Side-chain substitutions at the interface of an antibody Fv and a bacterial Killer protein

The surface of the bacterial Killer protein covered by this antibody Fv comprises the target's N-terminal segment, two helical stretches, and strands and loops nearer the C-terminus. VH lies against the helices, VL lies against the strands, and both reach the N-terminal segment. All structures and outcomes here are computed, with changes in binding judged by how a structure prediction scores the interface and never by experiment.

Target sequence: MIKSLKHKGLEEFFNSGSTRGIQAAHANKLRMQLAALDTATVIEDMNIPGYRLHPLKGDRKGLWSITVNGNWRVTFEFTDGNVYIVNYEDYH

Starting Fv: VH: QVQLVQSGAEVKKPGASVKVSCKASGYTSTGKEMHWVRQAPGQGLEWMGRINPFFGSIKYAPRLQDRVTMTRDTSTSTVYMELSSLRSEDTAVYYCARYSTFIHDDILVWGQGTTVTVSS VL: DVVMTQSPLSLPVTLGQPASISCKSSQSLLDEYGYIWLNWFQQRPGQSPRRLIYKGSNRASGVPDRFSGSGSGTDFTLKISRVEAEDVGVYYCMQDLRYPNTFGQGTRLEIK

Numbering is sequential along each chain, without an antibody scheme. Binder residues carry the prefix VH or VL, and unprefixed residues belong to the target. Each candidate is made from, and ranked against, the running best, which is initially the starting Fv.

The first candidate, VH F102T in CDR-H3, outperforms the start in silico. Phenylalanine rests against I2, L5, F14 and N15, whereas threonine contacts K3 and F14, and nearby VH H104 gains a hydrogen bond to E11. A smaller side chain may let the loop settle more easily between the N-terminal segment and the adjoining helix. The substitution is carried forward.

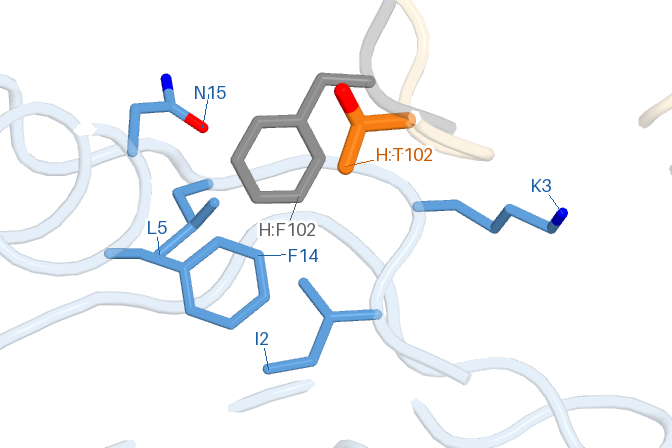
VH F102T with target I2, K3, L5, F14 and N15, showing the old side chain in gray, the new one in orange and target residues in blue. Only one of the repeated predictions is pictured each time, with dashes for its possible hydrogen bonds; only those that persist from model to model count as bonds in the text.

VH R50V, in CDR-H2, is far inferior by the score and is set aside. Arginine lies against M1, forms a salt bridge with D38 and hydrogen-bonds to that residue's backbone. The short, uncharged valine makes no lasting contact, and VH K59 also loses its hold on M1 and T39. The arginine's reach and charge probably anchor this part of the interface.

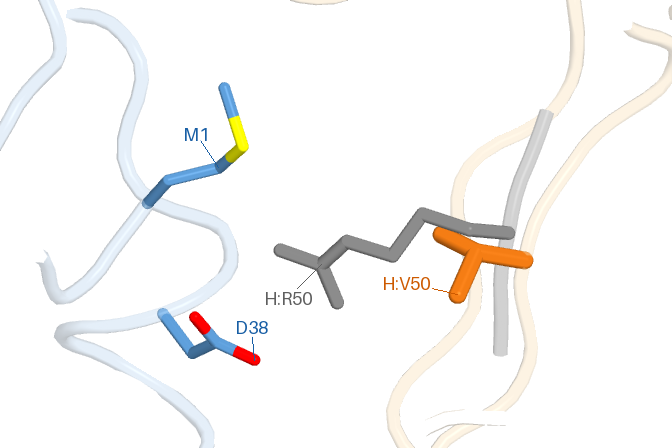
VH R50V with target M1 and D38.

With VH S29G in CDR-H1, the candidate scores about level with the running best, which stands. Serine only grazes N15 in this model and glycine has no stable contact, so there appears to be little to lose.

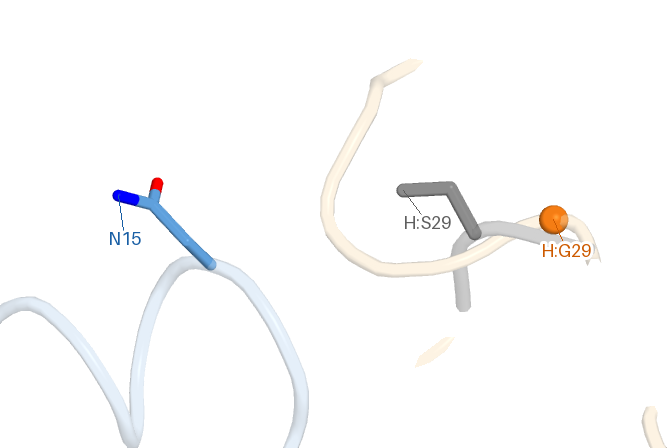
VH S29G beside target N15.

VL N101L, in CDR-L3, is superior by the score and enters the running best. Asparagine scarcely reaches M1, while leucine packs against it. The two side chains are similar in size, but a hydrocarbon is likely a more suitable partner for methionine than a polar amide is.

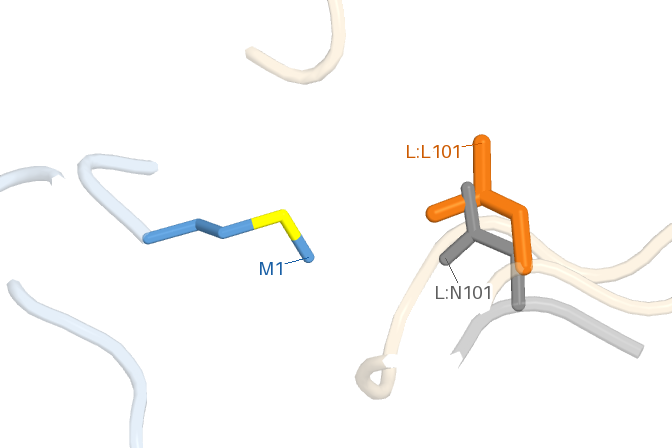
VL N101L beside target M1.

The CDR-H2 substitution VH F54Y makes no appreciable difference in silico and is not retained. Phenylalanine contacts F13, G17 and R31. Tyrosine keeps the latter two contacts and adds hydrogen bonds to R31 and the G17 backbone, but no longer packs against F13. The new bonds may simply offset the lost packing and the cost of taking a hydroxyl out of water.

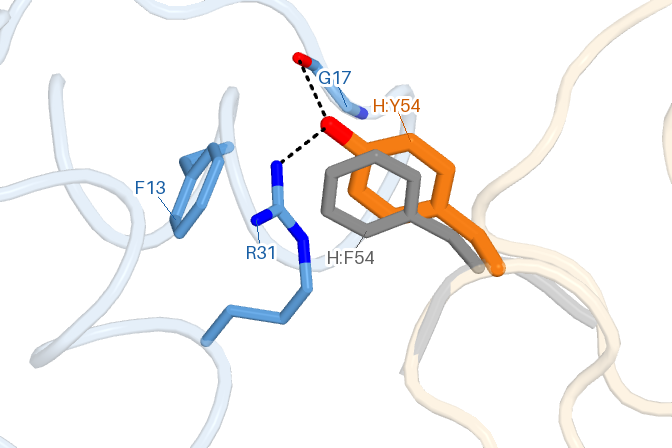
VH F54Y with target F13, G17 and R31.

The candidate bearing VH T101E in CDR-H3 underperforms by a wide margin in silico, so threonine stays. The backbone hydrogen bond to K3 persists. Glutamate and VL Y99 now contact M1 while VH R50 and VH K59 lose it, and VH T102 gains packing with F14. A negative charge beside the nonpolar methionine may be costly, although the contacts alone do not establish why the drop is so large.

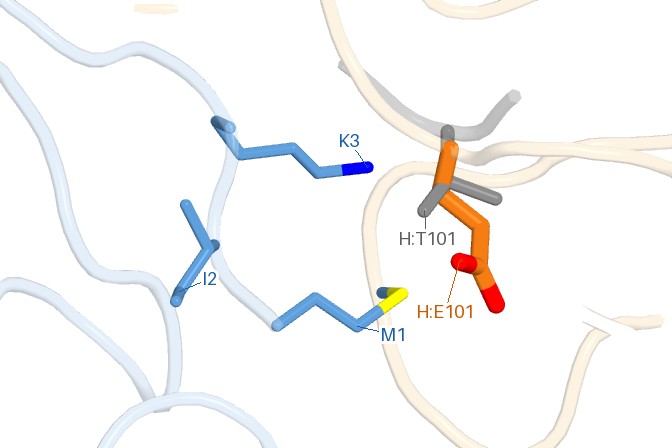
VH T101E with target M1, I2 and K3.

At the next position, VH T102L is inferior by the score and is dropped. Threonine only brushes I2, K3 and F14 in the running best, whereas leucine packs against all three, and its neighbours VH T101 and VH I103 gain contacts too. In CDR-H2, however, VH S57 loses its hydrogen bond to D38, and VH R50 and VH K59 leave M1. Since phenylalanine also ranks below threonine, hydrophobic bulk here plausibly adds local packing at the expense of the overall fit.

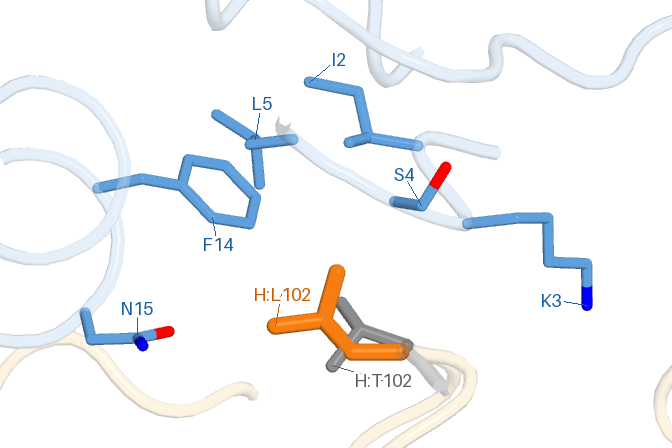
VH T102L with target I2, K3, S4, L5, F14 and N15.

VH T30S, in CDR-H1, leaves the score essentially unchanged and is not adopted. Threonine hydrogen-bonds to the S16 backbone, while serine makes only glancing contact with N15. That bond seems to contribute little.

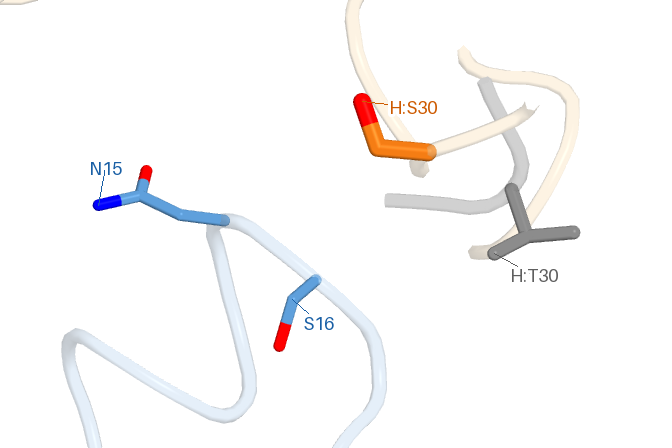
VH T30S with target N15 and S16.

In CDR-L1, VL W37S underperforms heavily in silico and is discarded. Tryptophan packs against K3, and serine offers a hydrogen bond instead. VH R50, VH K59 and VL L101 all lose contact with M1, though new packing appears elsewhere, including VL D31 against Y84. A broad ring can cover the aliphatic stem of a lysine, and a small hydroxyl group apparently cannot replace that support.

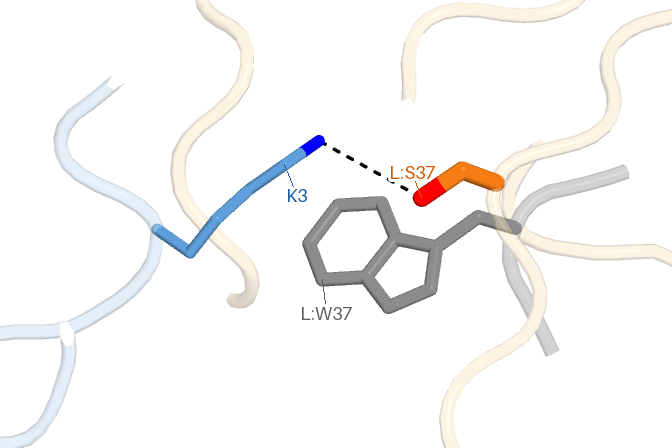
VL W37S beside target K3.

VL D96W, in CDR-L3, is markedly inferior by the score, and aspartate is kept. Both residues hydrogen-bond to K3 through their backbone, so the direct contacts do not explain the result. Elsewhere, M1 exchanges VH R50 and VH K59 for VH T101 and VL Y99. The large ring may disturb the surrounding loops, or the loss of negative charge near K3 may matter.

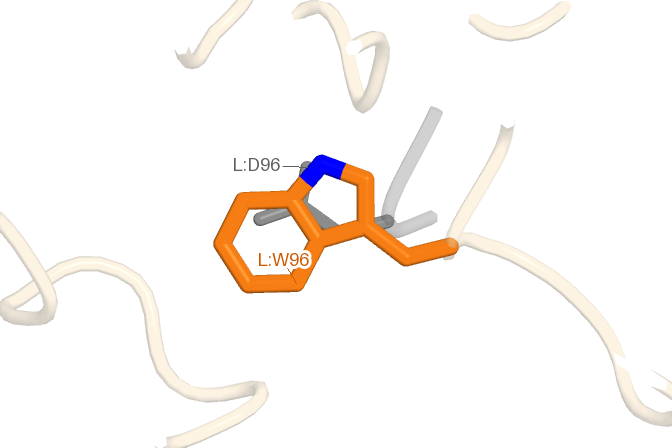
VL D96W, with no target residue near enough to be drawn.

The CDR-H3 candidate VH H104N performs comparably to the running best in silico, and histidine remains. Histidine has only slight contact with E11 in this model, whereas asparagine hydrogen-bonds to it, and VL R98 gains packing against D80. Such polar bonds compete with water, which may be why this one brings no clear benefit.

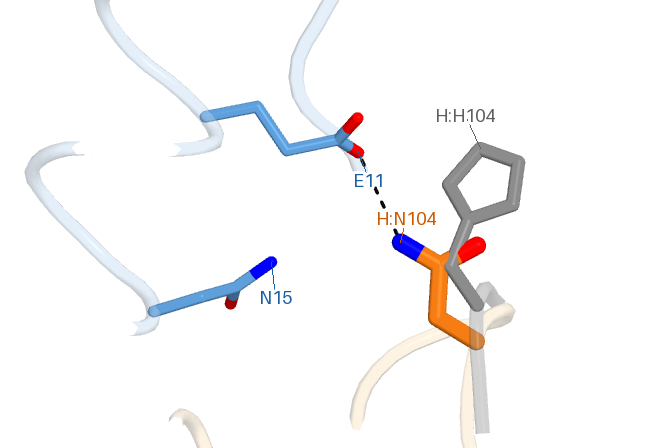
VH H104N with target E11 and N15.

VL R98Q, in CDR-L3, underperforms in silico and is not kept. Arginine forms a salt bridge with D80, while the neutral glutamine merely skims M1 and D80. VH R50 and VH K59 also lose M1, and VH K59 loses its bond to the T39 backbone. The charge pair probably helps to position the Fv as a whole.

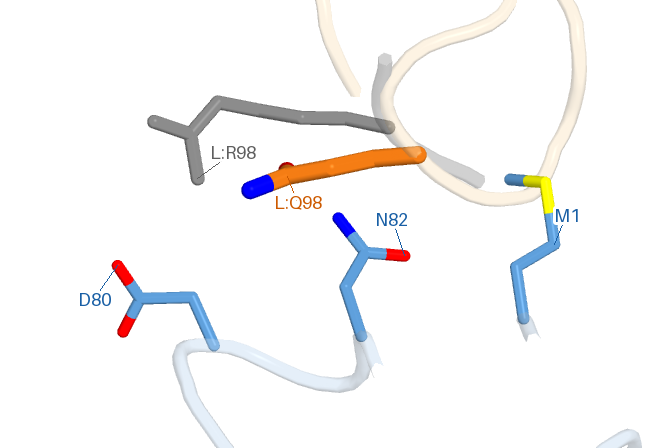
VL R98Q with target M1, D80 and N82.

With VH F55L in CDR-H2, the candidate is superior by the score and becomes the running best. Phenylalanine contacts F13, F14, R31 and L34, and leucine gives up F13 while adding A35 and D38. VH T30 also gains contacts with N15 and S16, and VH T102 with F14. The branched side chain stays hydrophobic and may seat more closely between the two helical stretches than a flat ring does.

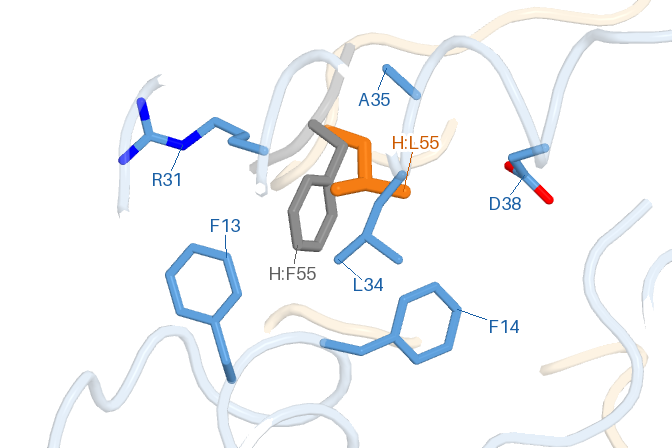
VH F55L with target F13, F14, R31, L34, A35 and D38.

Beside it, VH F54W scores on a par with the running best and is not carried forward. Tryptophan preserves the contacts with F13, G17 and R31, adding F14 and a backbone hydrogen bond to R31. VH K59 gains a bond to T41, but VH R72 comes close to the similarly charged R31, which may cancel the gains.

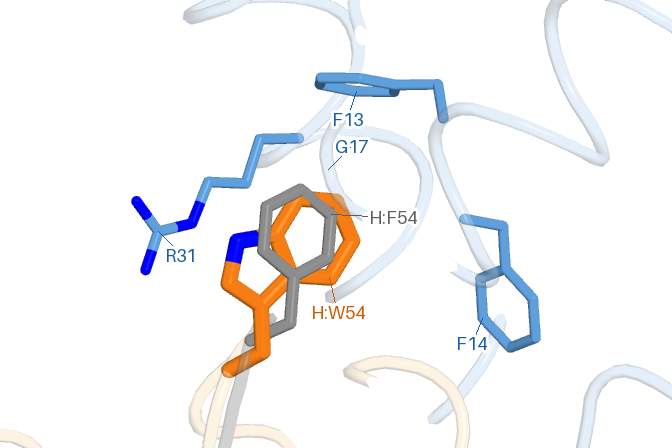
VH F54W with target F13, F14, G17 and R31.

VH S29A is neutral by the score, leaving serine in place. In the present running best, serine hydrogen-bonds to the N15 backbone, whereas alanine lacks the hydroxyl and hardly meets N15. The bond appears dispensable.

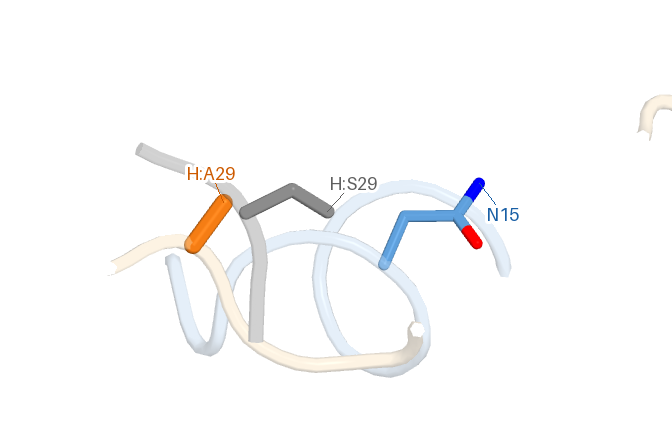
VH S29A beside target N15.

For VH T30E, the outcome in silico is much the same as for the running best, which is retained. Threonine now hydrogen-bonds to the backbones of N15, S16 and G17 and rests against S16. Glutamate keeps only a faint contact with N15, and VH E33 approaches the likewise negative D38. The contacts do not explain why these changes cost so little.

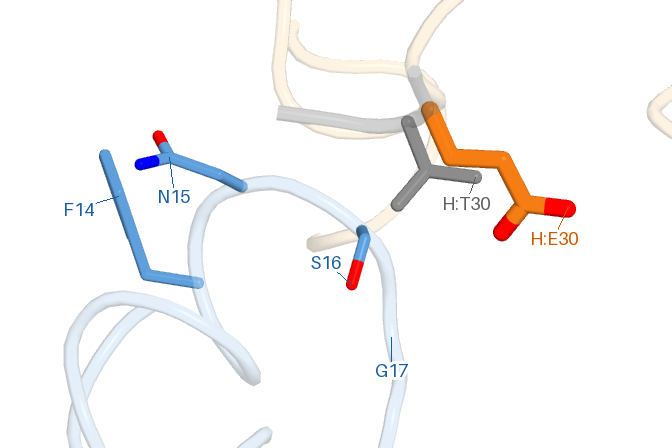
VH T30E with target F14, N15, S16 and G17.

VH S29T neither outperforms nor underperforms in silico and is not adopted. Despite its hydroxyl, threonine does not reproduce serine's bond to the N15 backbone and touches that residue only lightly. Together with glycine and alanine, it suggests a position that accepts a range of small residues.

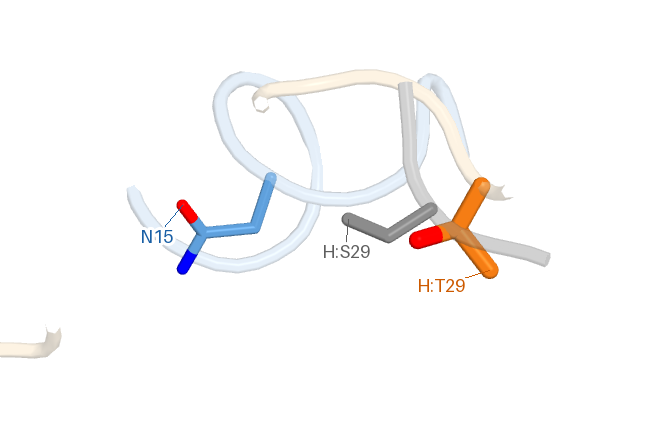
VH S29T beside target N15.

The best design in the series combines VH F102T, VL N101L and VH F55L. It is far superior to the starting Fv by the score, and its interface is predicted with confidence.

Final Fv: VH: QVQLVQSGAEVKKPGASVKVSCKASGYTSTGKEMHWVRQAPGQGLEWMGRINPFLGSIKYAPRLQDRVTMTRDTSTSTVYMELSSLRSEDTAVYYCARYSTTIHDDILVWGQGTTVTVSS VL: DVVMTQSPLSLPVTLGQPASISCKSSQSLLDEYGYIWLNWFQQRPGQSPRRLIYKGSNRASGVPDRFSGSGSGTDFTLKISRVEAEDVGVYYCMQDLRYPLTFGQGTRLEIK

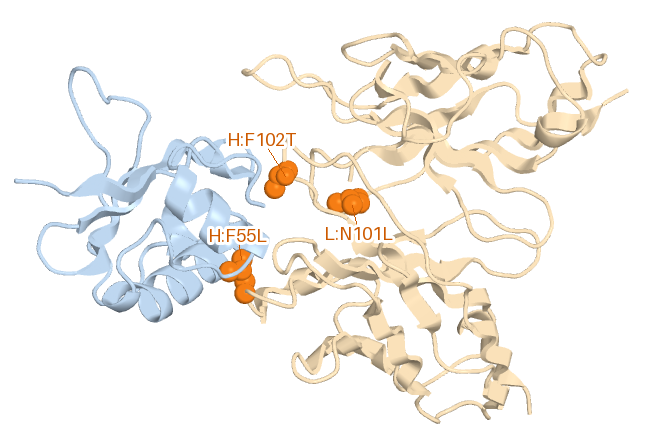
The whole final complex, with the target in pale blue, the binder in pale orange and the side chains that differ from the start as orange spheres.

The predictions favor a binder that meets the target's aspartates with long, positive side chains, VH R50 at D38 and VL R98 at D80. Along the N-terminal segment they favor nonpolar cover, with the ring of VL W37 against K3 and leucine at VL 101 against M1, supported by VL D96 and compact threonines at VH 101 and VH 102. On the helices, leucine is preferred to phenylalanine at VH 55, while phenylalanine, tyrosine and tryptophan serve about equally at VH 54. VH 29, VH 30 and VH 104 tolerate the alternatives tried.

The changes to avoid, by these predictions, are removing either arginine, shrinking VL W37 to serine, placing glutamate at VH 101, and adding hydrophobic bulk at VL 96 or VH 102. Every candidate that underperforms its running best also loses the packing of VH R50 and VH K59 against M1. This association does not prove a cause, but it suggests that preserving the fit around the target's N-terminus matters more to predicted binding than adding an individual hydrogen bond.